# Antibody variants against colicin type 7

Target, colicin type 7 (Cja): MATVQAWAPPLFWGPWVDLMGHTGSSNVYTVSFETESETPSSFDVEIEFATETHTQNIYTQGPGNYQIMGSGAGTDRIRFKSHSIGQVIKVEF

Starting antibody Fv, numbered sequentially along each chain: VH: QVQLVESGGGVVRPGRSLRLSCAASGFTIIDYIMNWVRQAPGKGLEWVAYITSPSGSTYYRDSVKGRFTISRDDSKNTLYLQMNSLRTEDTAVYYCARHEVYDEGEDLEDVDGDVWGLGTTVTVSS VL: DIVMTQSPLSLSVTPGEPASISCRSSQSLTDPMGLNFLDWYLQKPGHSPQLLIYLGSYRASGVPDRFSGSGSGTEYTLKISRVEAEDVGVYYCMQVVQPPWTFGQGTKLEIK

Co-folded model of the target and the binder:
């Protein structure tokens, strides 16, 4: 299980963060989003797949577990946009 | 041409309801944060509520929570404010306004910017 | 709620002279990426508000370059290098870092 932190700003998509290491031609993997705020903002999520030319969007998300439909070898990357207050998202995958 | 046009204002007694509409043209409201902002006679500007893009999450100032509901109809490109249990302190001109949502890769000097309507007047009096 | 405090609340300026309006927030409006979540608006008499400056220092489309915004953290300034008659109205700062979005009290600018 790996972890990264990502910044979810208000009004902006935050910086891309690498999700290190998946293998195979098509993988389903789980990510977990956690926040430290007592009343965290919900947020939008965008995933760019390493081996594809498209992105996947997961709108109106909060802390929880989500399944990502990976598409091959390489490092996918993820970014967040807060619906209200800016916050750090801890991503476990 | 980019335009916002509010309607639905009027004079009502306390405790009654009104529904404001804001028709957008020249842009698609789902691409922006859409807002209601009000201004009481002779007073400053006061933010009321917004709805996020594209997810549609809603946020309100405390004094209207539970009484007002912001919503949008994307097929009609129209923003709404349902105002229930109106109070005299809700008396104001209500503006519909769009606010930019920025992209990390977008040139910040070349964004479309805000648009405001002309406002619609709500008067709550005994 | 983030409290926005403007000063002065009114000012009277001779045409052609500079003007400066300050806006202070009760907490920082700057995020970890260094972006400033502060807008400036002008409301001319009898009109709806119009955006002048966004993200602290960027001029909105069509705004003359005599308007400039600066600042970070909790202190922001709007400057007009040479005031013109069309600049009359009430100026507002607004924070957009978190809801409820909040405005300053307004600064009324008049021509001497």

Every structure and binding outcome here is predicted by modelling, not measured.

## VH Ser53Asp + VL Pro32Trp + VL Leu35Tyr

Can you tell how binding shifts, if at all, with this variant?

Prediction: It shifts upward from the start.

In CDR-H2, Ser53 only grazes target Asp44 and Lys81, whereas negatively charged Asp53 forms a salt bridge and a backbone hydrogen bond with that lysine. In CDR-L1, Trp32 and Tyr35 keep their predecessors' contacts with target Trp7 and Phe12, respectively. Charge pairing plausibly helps, though no replacement is isolated. This variant becomes the reference, on which further replacements are made.

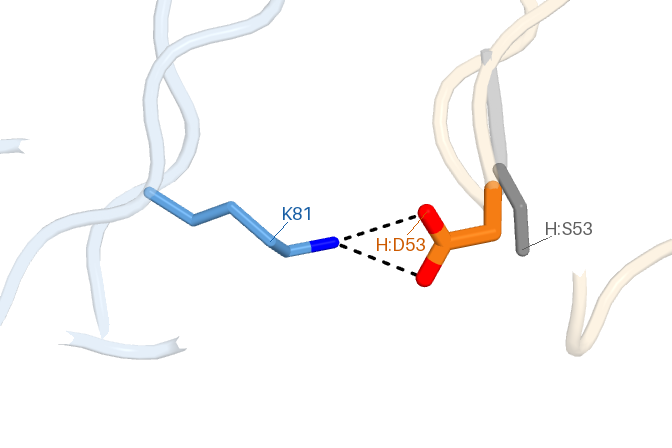
VH Ser53Asp beside target Lys81, with the old side chain gray, the new one orange and the target blue. Throughout, dashed lines are the polar contacts of just the one model drawn; the discussion ignores those that don't recur across predictions.

## VH Ser55Thr + VL Pro99Leu

Would the antibody bind better or worse after these replacements?

Prediction: Much worse, apparently.

VH Ser55 lies against target Tyr59 and hydrogen-bonds with Thr60 and His83, while VL Pro99 rests on target Ser84. Larger side chains may fit poorly here, but the variant has no reliable modelled pose to check.

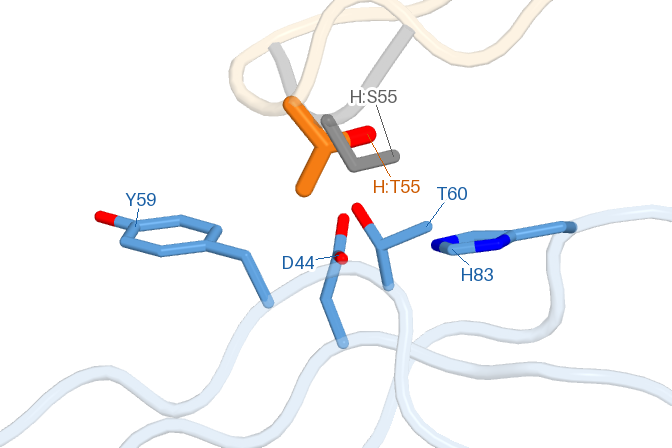
VH Ser55Thr with target Asp44, Tyr59, Thr60 and His83.

## VH Ser57Ile + VH Asp103Leu + VL Leu55Val

Do you expect this combination to improve, impair or maintain binding?

Prediction: It likely impairs binding severely.

In the reference, VH Ser57 hydrogen-bonds to target His83, VH Asp103 pairs with target Arg79, and VL Leu55 touches target Phe12. Hydrocarbon side chains can supply neither the hydrogen bond nor the salt bridge, a possible explanation, although the new pose is uncertain.

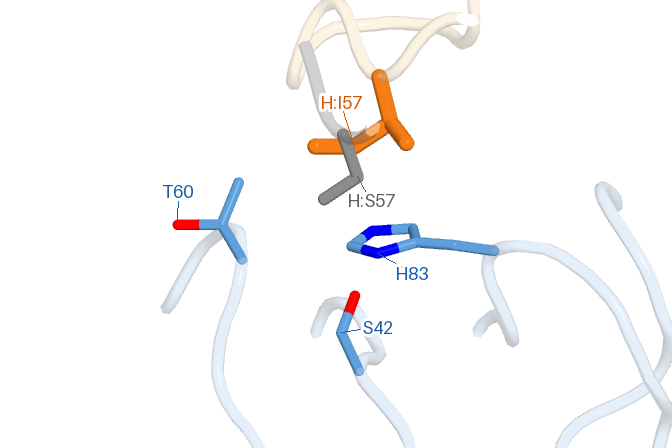
VH Ser57Ile with target Ser42, Thr60 and His83.

## VH Thr52Leu + VH His99Ser + VL Trp32Pro

Which way does binding shift here, if at all?

Prediction: It shifts sharply downward.

Beforehand, VH Thr52 sits against target His83, VH His99 brushes target Leu11, and VL Trp32 meets target Trp7. Leucine might crowd the target histidine, but the antibody cannot be placed with confidence, so the cause stays open.

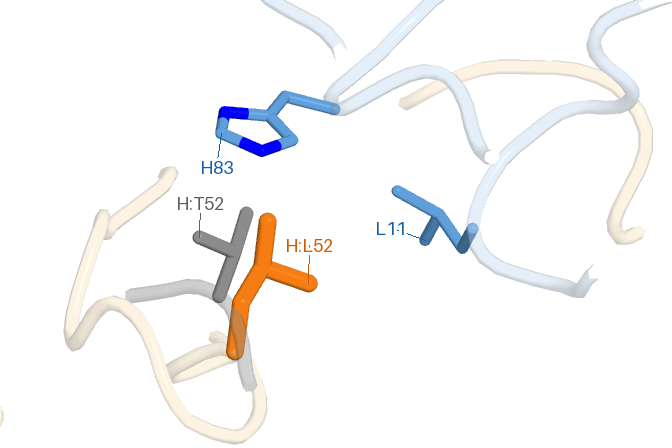
VH Thr52Leu with target Leu11 and His83.

## VH Tyr102Ser + VH Asp103Trp

Would binding be better or worse with this CDR-H3 pair?

Prediction: Far worse.

VH Tyr102 nestles against target Leu11 and Phe12 and makes backbone hydrogen bonds with Leu11 and Trp13. Serine removes its ring, while tryptophan at VH 103 removes the charge facing target Arg79. Either loss could matter, and no dependable pose emerges.

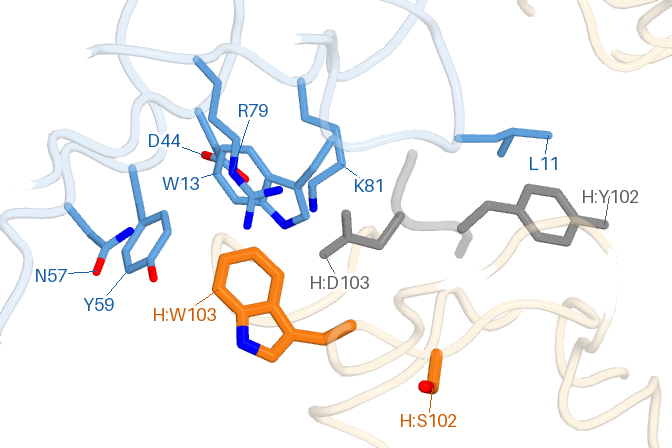
VH Tyr102Ser + VH Asp103Trp laid onto the reference pose, with target Leu11, Trp13, Arg79 and Lys81.

## VH Tyr102Phe + VL Phe37Pro

Does this pair improve, impair or maintain binding?

Prediction: It likely impairs binding.

VH Phe102 keeps target Phe12 and the backbone bond to Trp13 but loses Leu11. VL Phe37 covers target Pro10, Leu11 and Phe12, whereas proline makes no lasting contact. The hydrogen bond from VL Asp31 to target Trp7 also disappears. Poorer coverage of this hydrophobic loop may explain the decline.

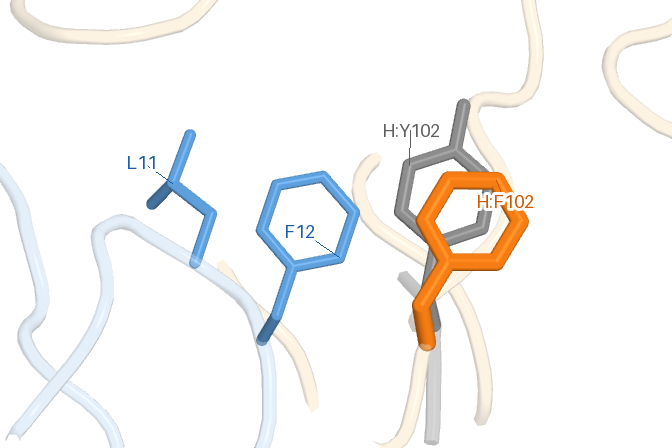
VH Tyr102Phe with target Leu11 and Phe12.

## VH Glu104Phe + VL Val97Leu

Can you say how binding shifts, if it does?

Prediction: It shifts far downward.

VH Phe104 preserves glutamate's backbone bond to target Trp13 and adds packing against Pro9 and Phe12 through Gly14. VL 97 remains peripheral. Elsewhere, VH Val101 loses target Lys81, and VH Ser55 loses target Tyr59. With contacts both gained and lost, the size of the drop is unexplained.

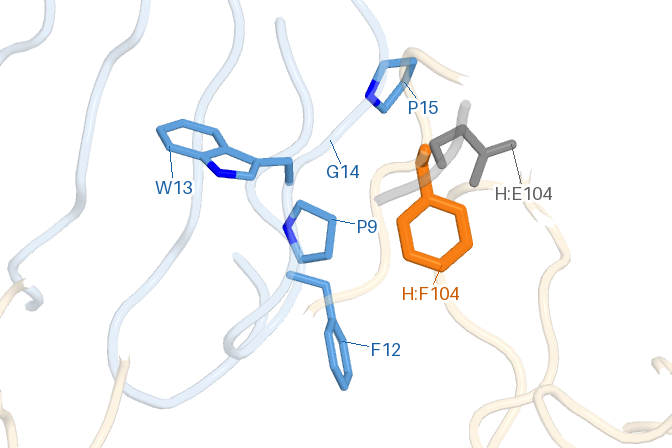
VH Glu104Phe with target Pro9, Phe12, Trp13, Gly14 and Pro15.

## VH Thr52Lys + VH Glu104Ala

Would this variant bind better or worse?

Prediction: Much worse, it seems.

VH Lys52 still touches target His83, and VH Ala104 keeps the backbone bond to target Trp13 while reaching Gly14. However, VH Asp53 loses its backbone bond to target Lys81, and VH Ser55 leaves target Tyr59. A long side chain at VH 52 may unsettle CDR-H2, consistent with the leucine variant.

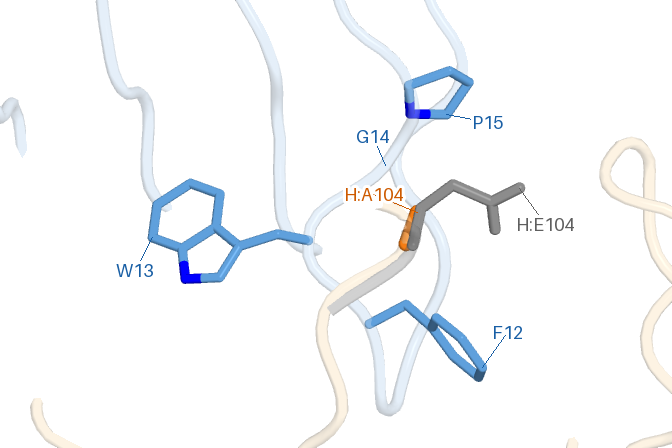
VH Glu104Ala with target Phe12, Trp13, Gly14 and Pro15.

## VH Tyr59Thr + VH Val101Phe + VL Tyr35Met

What is your estimate: is binding improved, impaired or maintained?

Prediction: Likely impaired, and greatly.

The replacements remove the VH Tyr59 ring from target His83 and Ser84, and the VL Tyr35 ring from target Phe12. They also enlarge VH Val101 beside target Lys81. Lost packing and crowding are both plausible, but the modelled pose is too uncertain to decide.

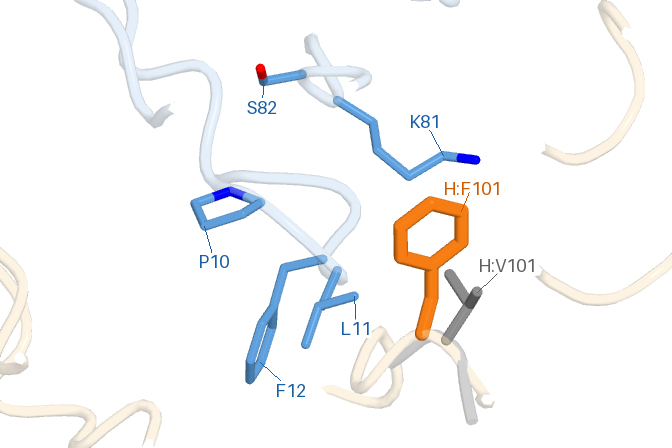
VH Val101Phe laid onto the reference pose, with target Pro10, Leu11, Phe12, Lys81 and Ser82.

## VH Ser57Tyr + VH Glu104Leu + VL Trp32Pro

How does binding shift with these replacements, if at all?

Prediction: It doesn't shift appreciably.

VH Tyr57 trades serine's hydrogen bond to target His83 for bonds to Gln61 and the Thr60 backbone. VH Leu104 adds contact with target Pro9 and Phe12, and VL Pro32 still meets target Trp7. Meanwhile, VH Tyr102 and Val101 lose target Leu11 and Lys81, respectively. Gains and losses may cancel, and the reference stays.

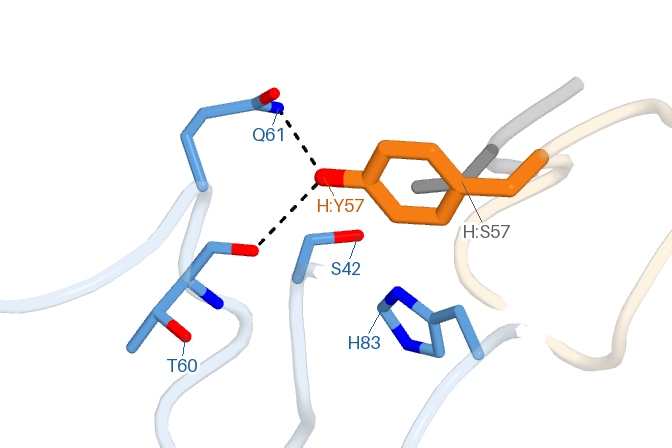
VH Ser57Tyr with target Ser42, Thr60, Gln61 and His83.

## VH Pro54Trp + VH Ser57Tyr + VL Val96Thr

Would you expect better or worse binding from this set?

Prediction: Better.

VH Trp54 offers target Tyr59 a broader ring than proline does. VH Tyr57 again reaches target Ser42, Thr60 and Gln61, while VL Thr96, shaped like valine, stays against target Leu11. VH Ile33 gains that leucine too, although VH Asp53 loses its backbone bond and approaches the like-charged target Asp44. Aromatic packing may help, but credit cannot be divided. All three replacements enter the reference.

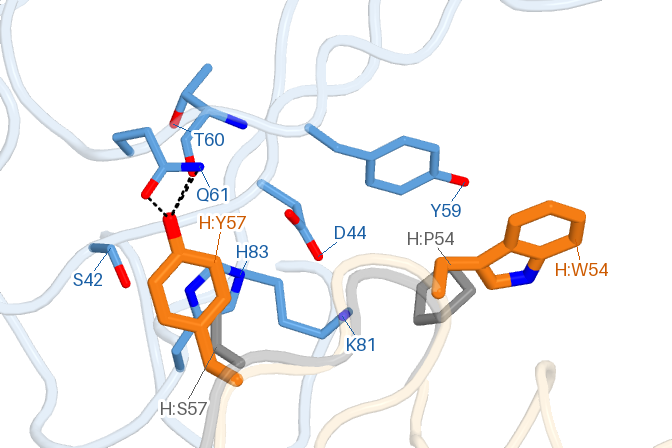
VH Pro54Trp + VH Ser57Tyr with target Ser42, Tyr59, Thr60, Gln61 and His83.

## VH Tyr57Ser + VL Trp32Pro

Does restoring these starting residues improve, impair or maintain binding?

Prediction: It likely improves binding.

VH Ser57 gives up tyrosine's wider reach and regains its hydrogen bond to target His83. VL Pro32 touches target Trp7, as tryptophan does. Small side chains evidently can suffice here, and a residue carried along in a favorable combination need not be the helpful one. This variant becomes the reference.

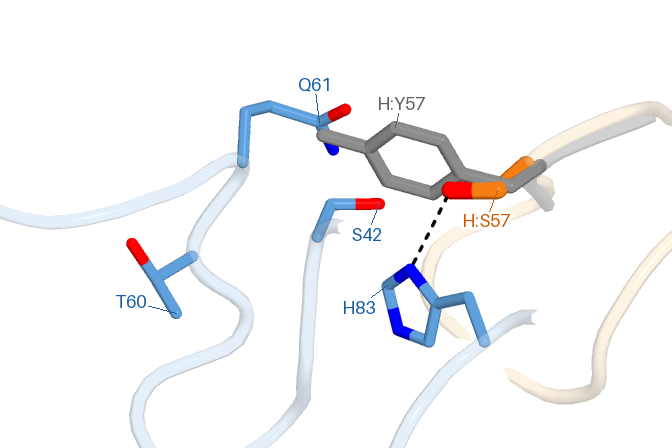
VH Tyr57Ser with target Ser42, Thr60, Gln61 and His83.

## VH Tyr102Thr + VL Pro32Trp

Can you tell whether binding shifts, and which way?

Prediction: It shifts steeply downward.

VH Thr102 retains contact with target Phe12 but loses the backbone bond to Trp13. VL Trp32 reaches target Val88 as well as Trp7, while neighboring VL Met33 loses target Pro9. An aromatic ring at VH 102 may help position the CDR-H3 backbone, since phenylalanine preserves that bond.

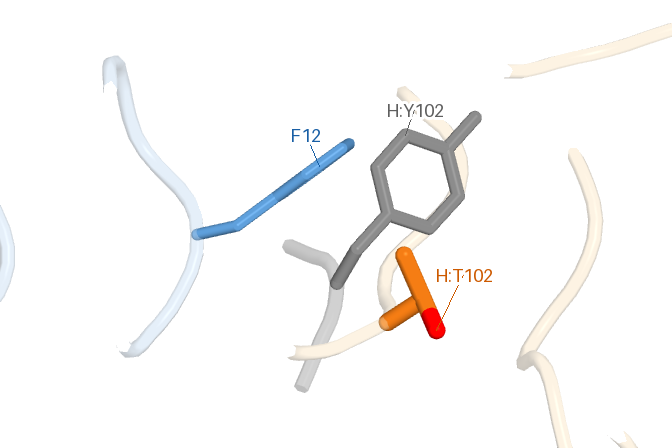
VH Tyr102Thr with target Phe12.

## VH Tyr50Thr + VH Tyr59Gln + VL Pro32Tyr

Would the antibody bind better or worse with this trio?

Prediction: Worse, apparently.

VH Tyr50 touches target Leu11 and hydrogen-bonds to the His83 backbone, whereas the shorter threonine holds neither. VH Gln59 only skims target His83 and Ser84, where tyrosine lies against both. VL Tyr32 keeps the contact with target Trp7. The missing VH rings probably account for the loss.

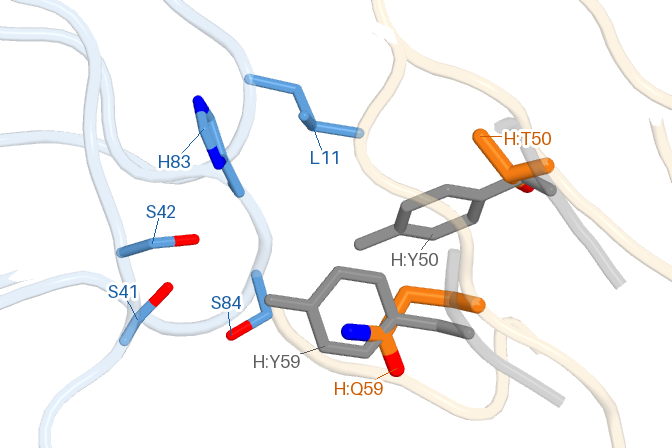
VH Tyr50Thr + VH Tyr59Gln with target Leu11, Ser41, Ser42, His83 and Ser84.

## VH Ile33Trp + VH Ser55Tyr + VH Ser57Gln

Do these replacements improve, impair or maintain binding?

Prediction: They likely impair it.

In CDR-H1, Trp33 extends isoleucine's contact with target Leu11 to Pro10 and His83. VH Tyr55 and Gln57 both touch that histidine but lack the serines' hydrogen bonds to it. VH Tyr102 also switches its backbone bond from target Trp13 to Leu11. The extra packing seems not to repay the disturbed hydrogen bonding.

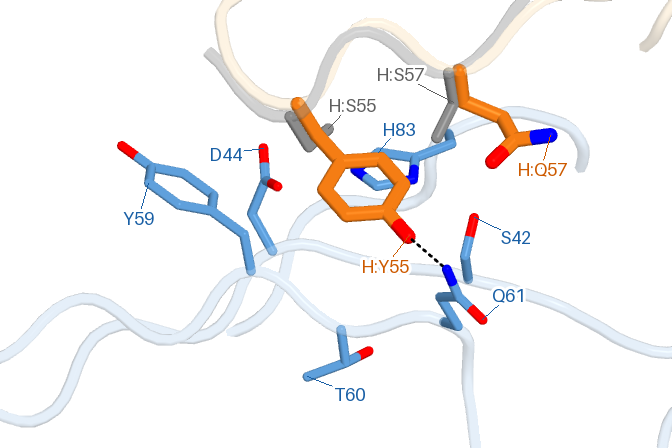
VH Ser55Tyr + VH Ser57Gln with target Tyr59, Thr60, Gln61 and His83.

## What does this target want from a binder?

The best design is the reference reached with VH Tyr57Ser + VL Trp32Pro. It differs from the start by VH Ser53Asp + VH Pro54Trp + VL Leu35Tyr + VL Val96Thr and is predicted to bind far better, with a confidently modelled interface.

Its sequence: VH: QVQLVESGGGVVRPGRSLRLSCAASGFTIIDYIMNWVRQAPGKGLEWVAYITDWSGSTYYRDSVKGRFTISRDDSKNTLYLQMNSLRTEDTAVYYCARHEVYDEGEDLEDVDGDVWGLGTTVTVSS VL: DIVMTQSPLSLSVTPGEPASISCRSSQSLTDPMGYNFLDWYLQKPGHSPQLLIYLGSYRASGVPDRFSGSGSGTEYTLKISRVEAEDVGVYYCMQTVQPPWTFGQGTKLEIK

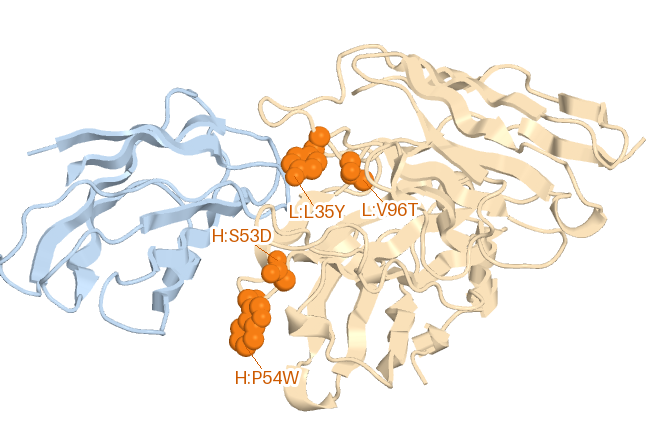
The final complex, with the target pale blue, the antibody pale orange and side chains that differ from the start as orange spheres.

Along target Trp7 to Pro15, the predictions favor aromatic and hydrophobic cover from VH Tyr102 and VL Met33, Tyr35 and Phe37, together with CDR-H3 backbone bonds to target Trp13. Proline suffices at VL 32.

Around target His83, they favor compact hydroxyl-bearing residues, VH Thr52, Ser55 and Ser57, flanked by VH Tyr50 and Tyr59. Nearby, the preferred design sets VH Asp53 and Asp103 against target Lys81 and Arg79, and VH Trp54 against target Tyr59.

Because replacements come in groups, these preferences remain inferences. The predictions argue against stripping away the central aromatic rings, removing the charge at VH 103, or enlarging VH 52 and 55, and they show that added contacts alone do not ensure a better design.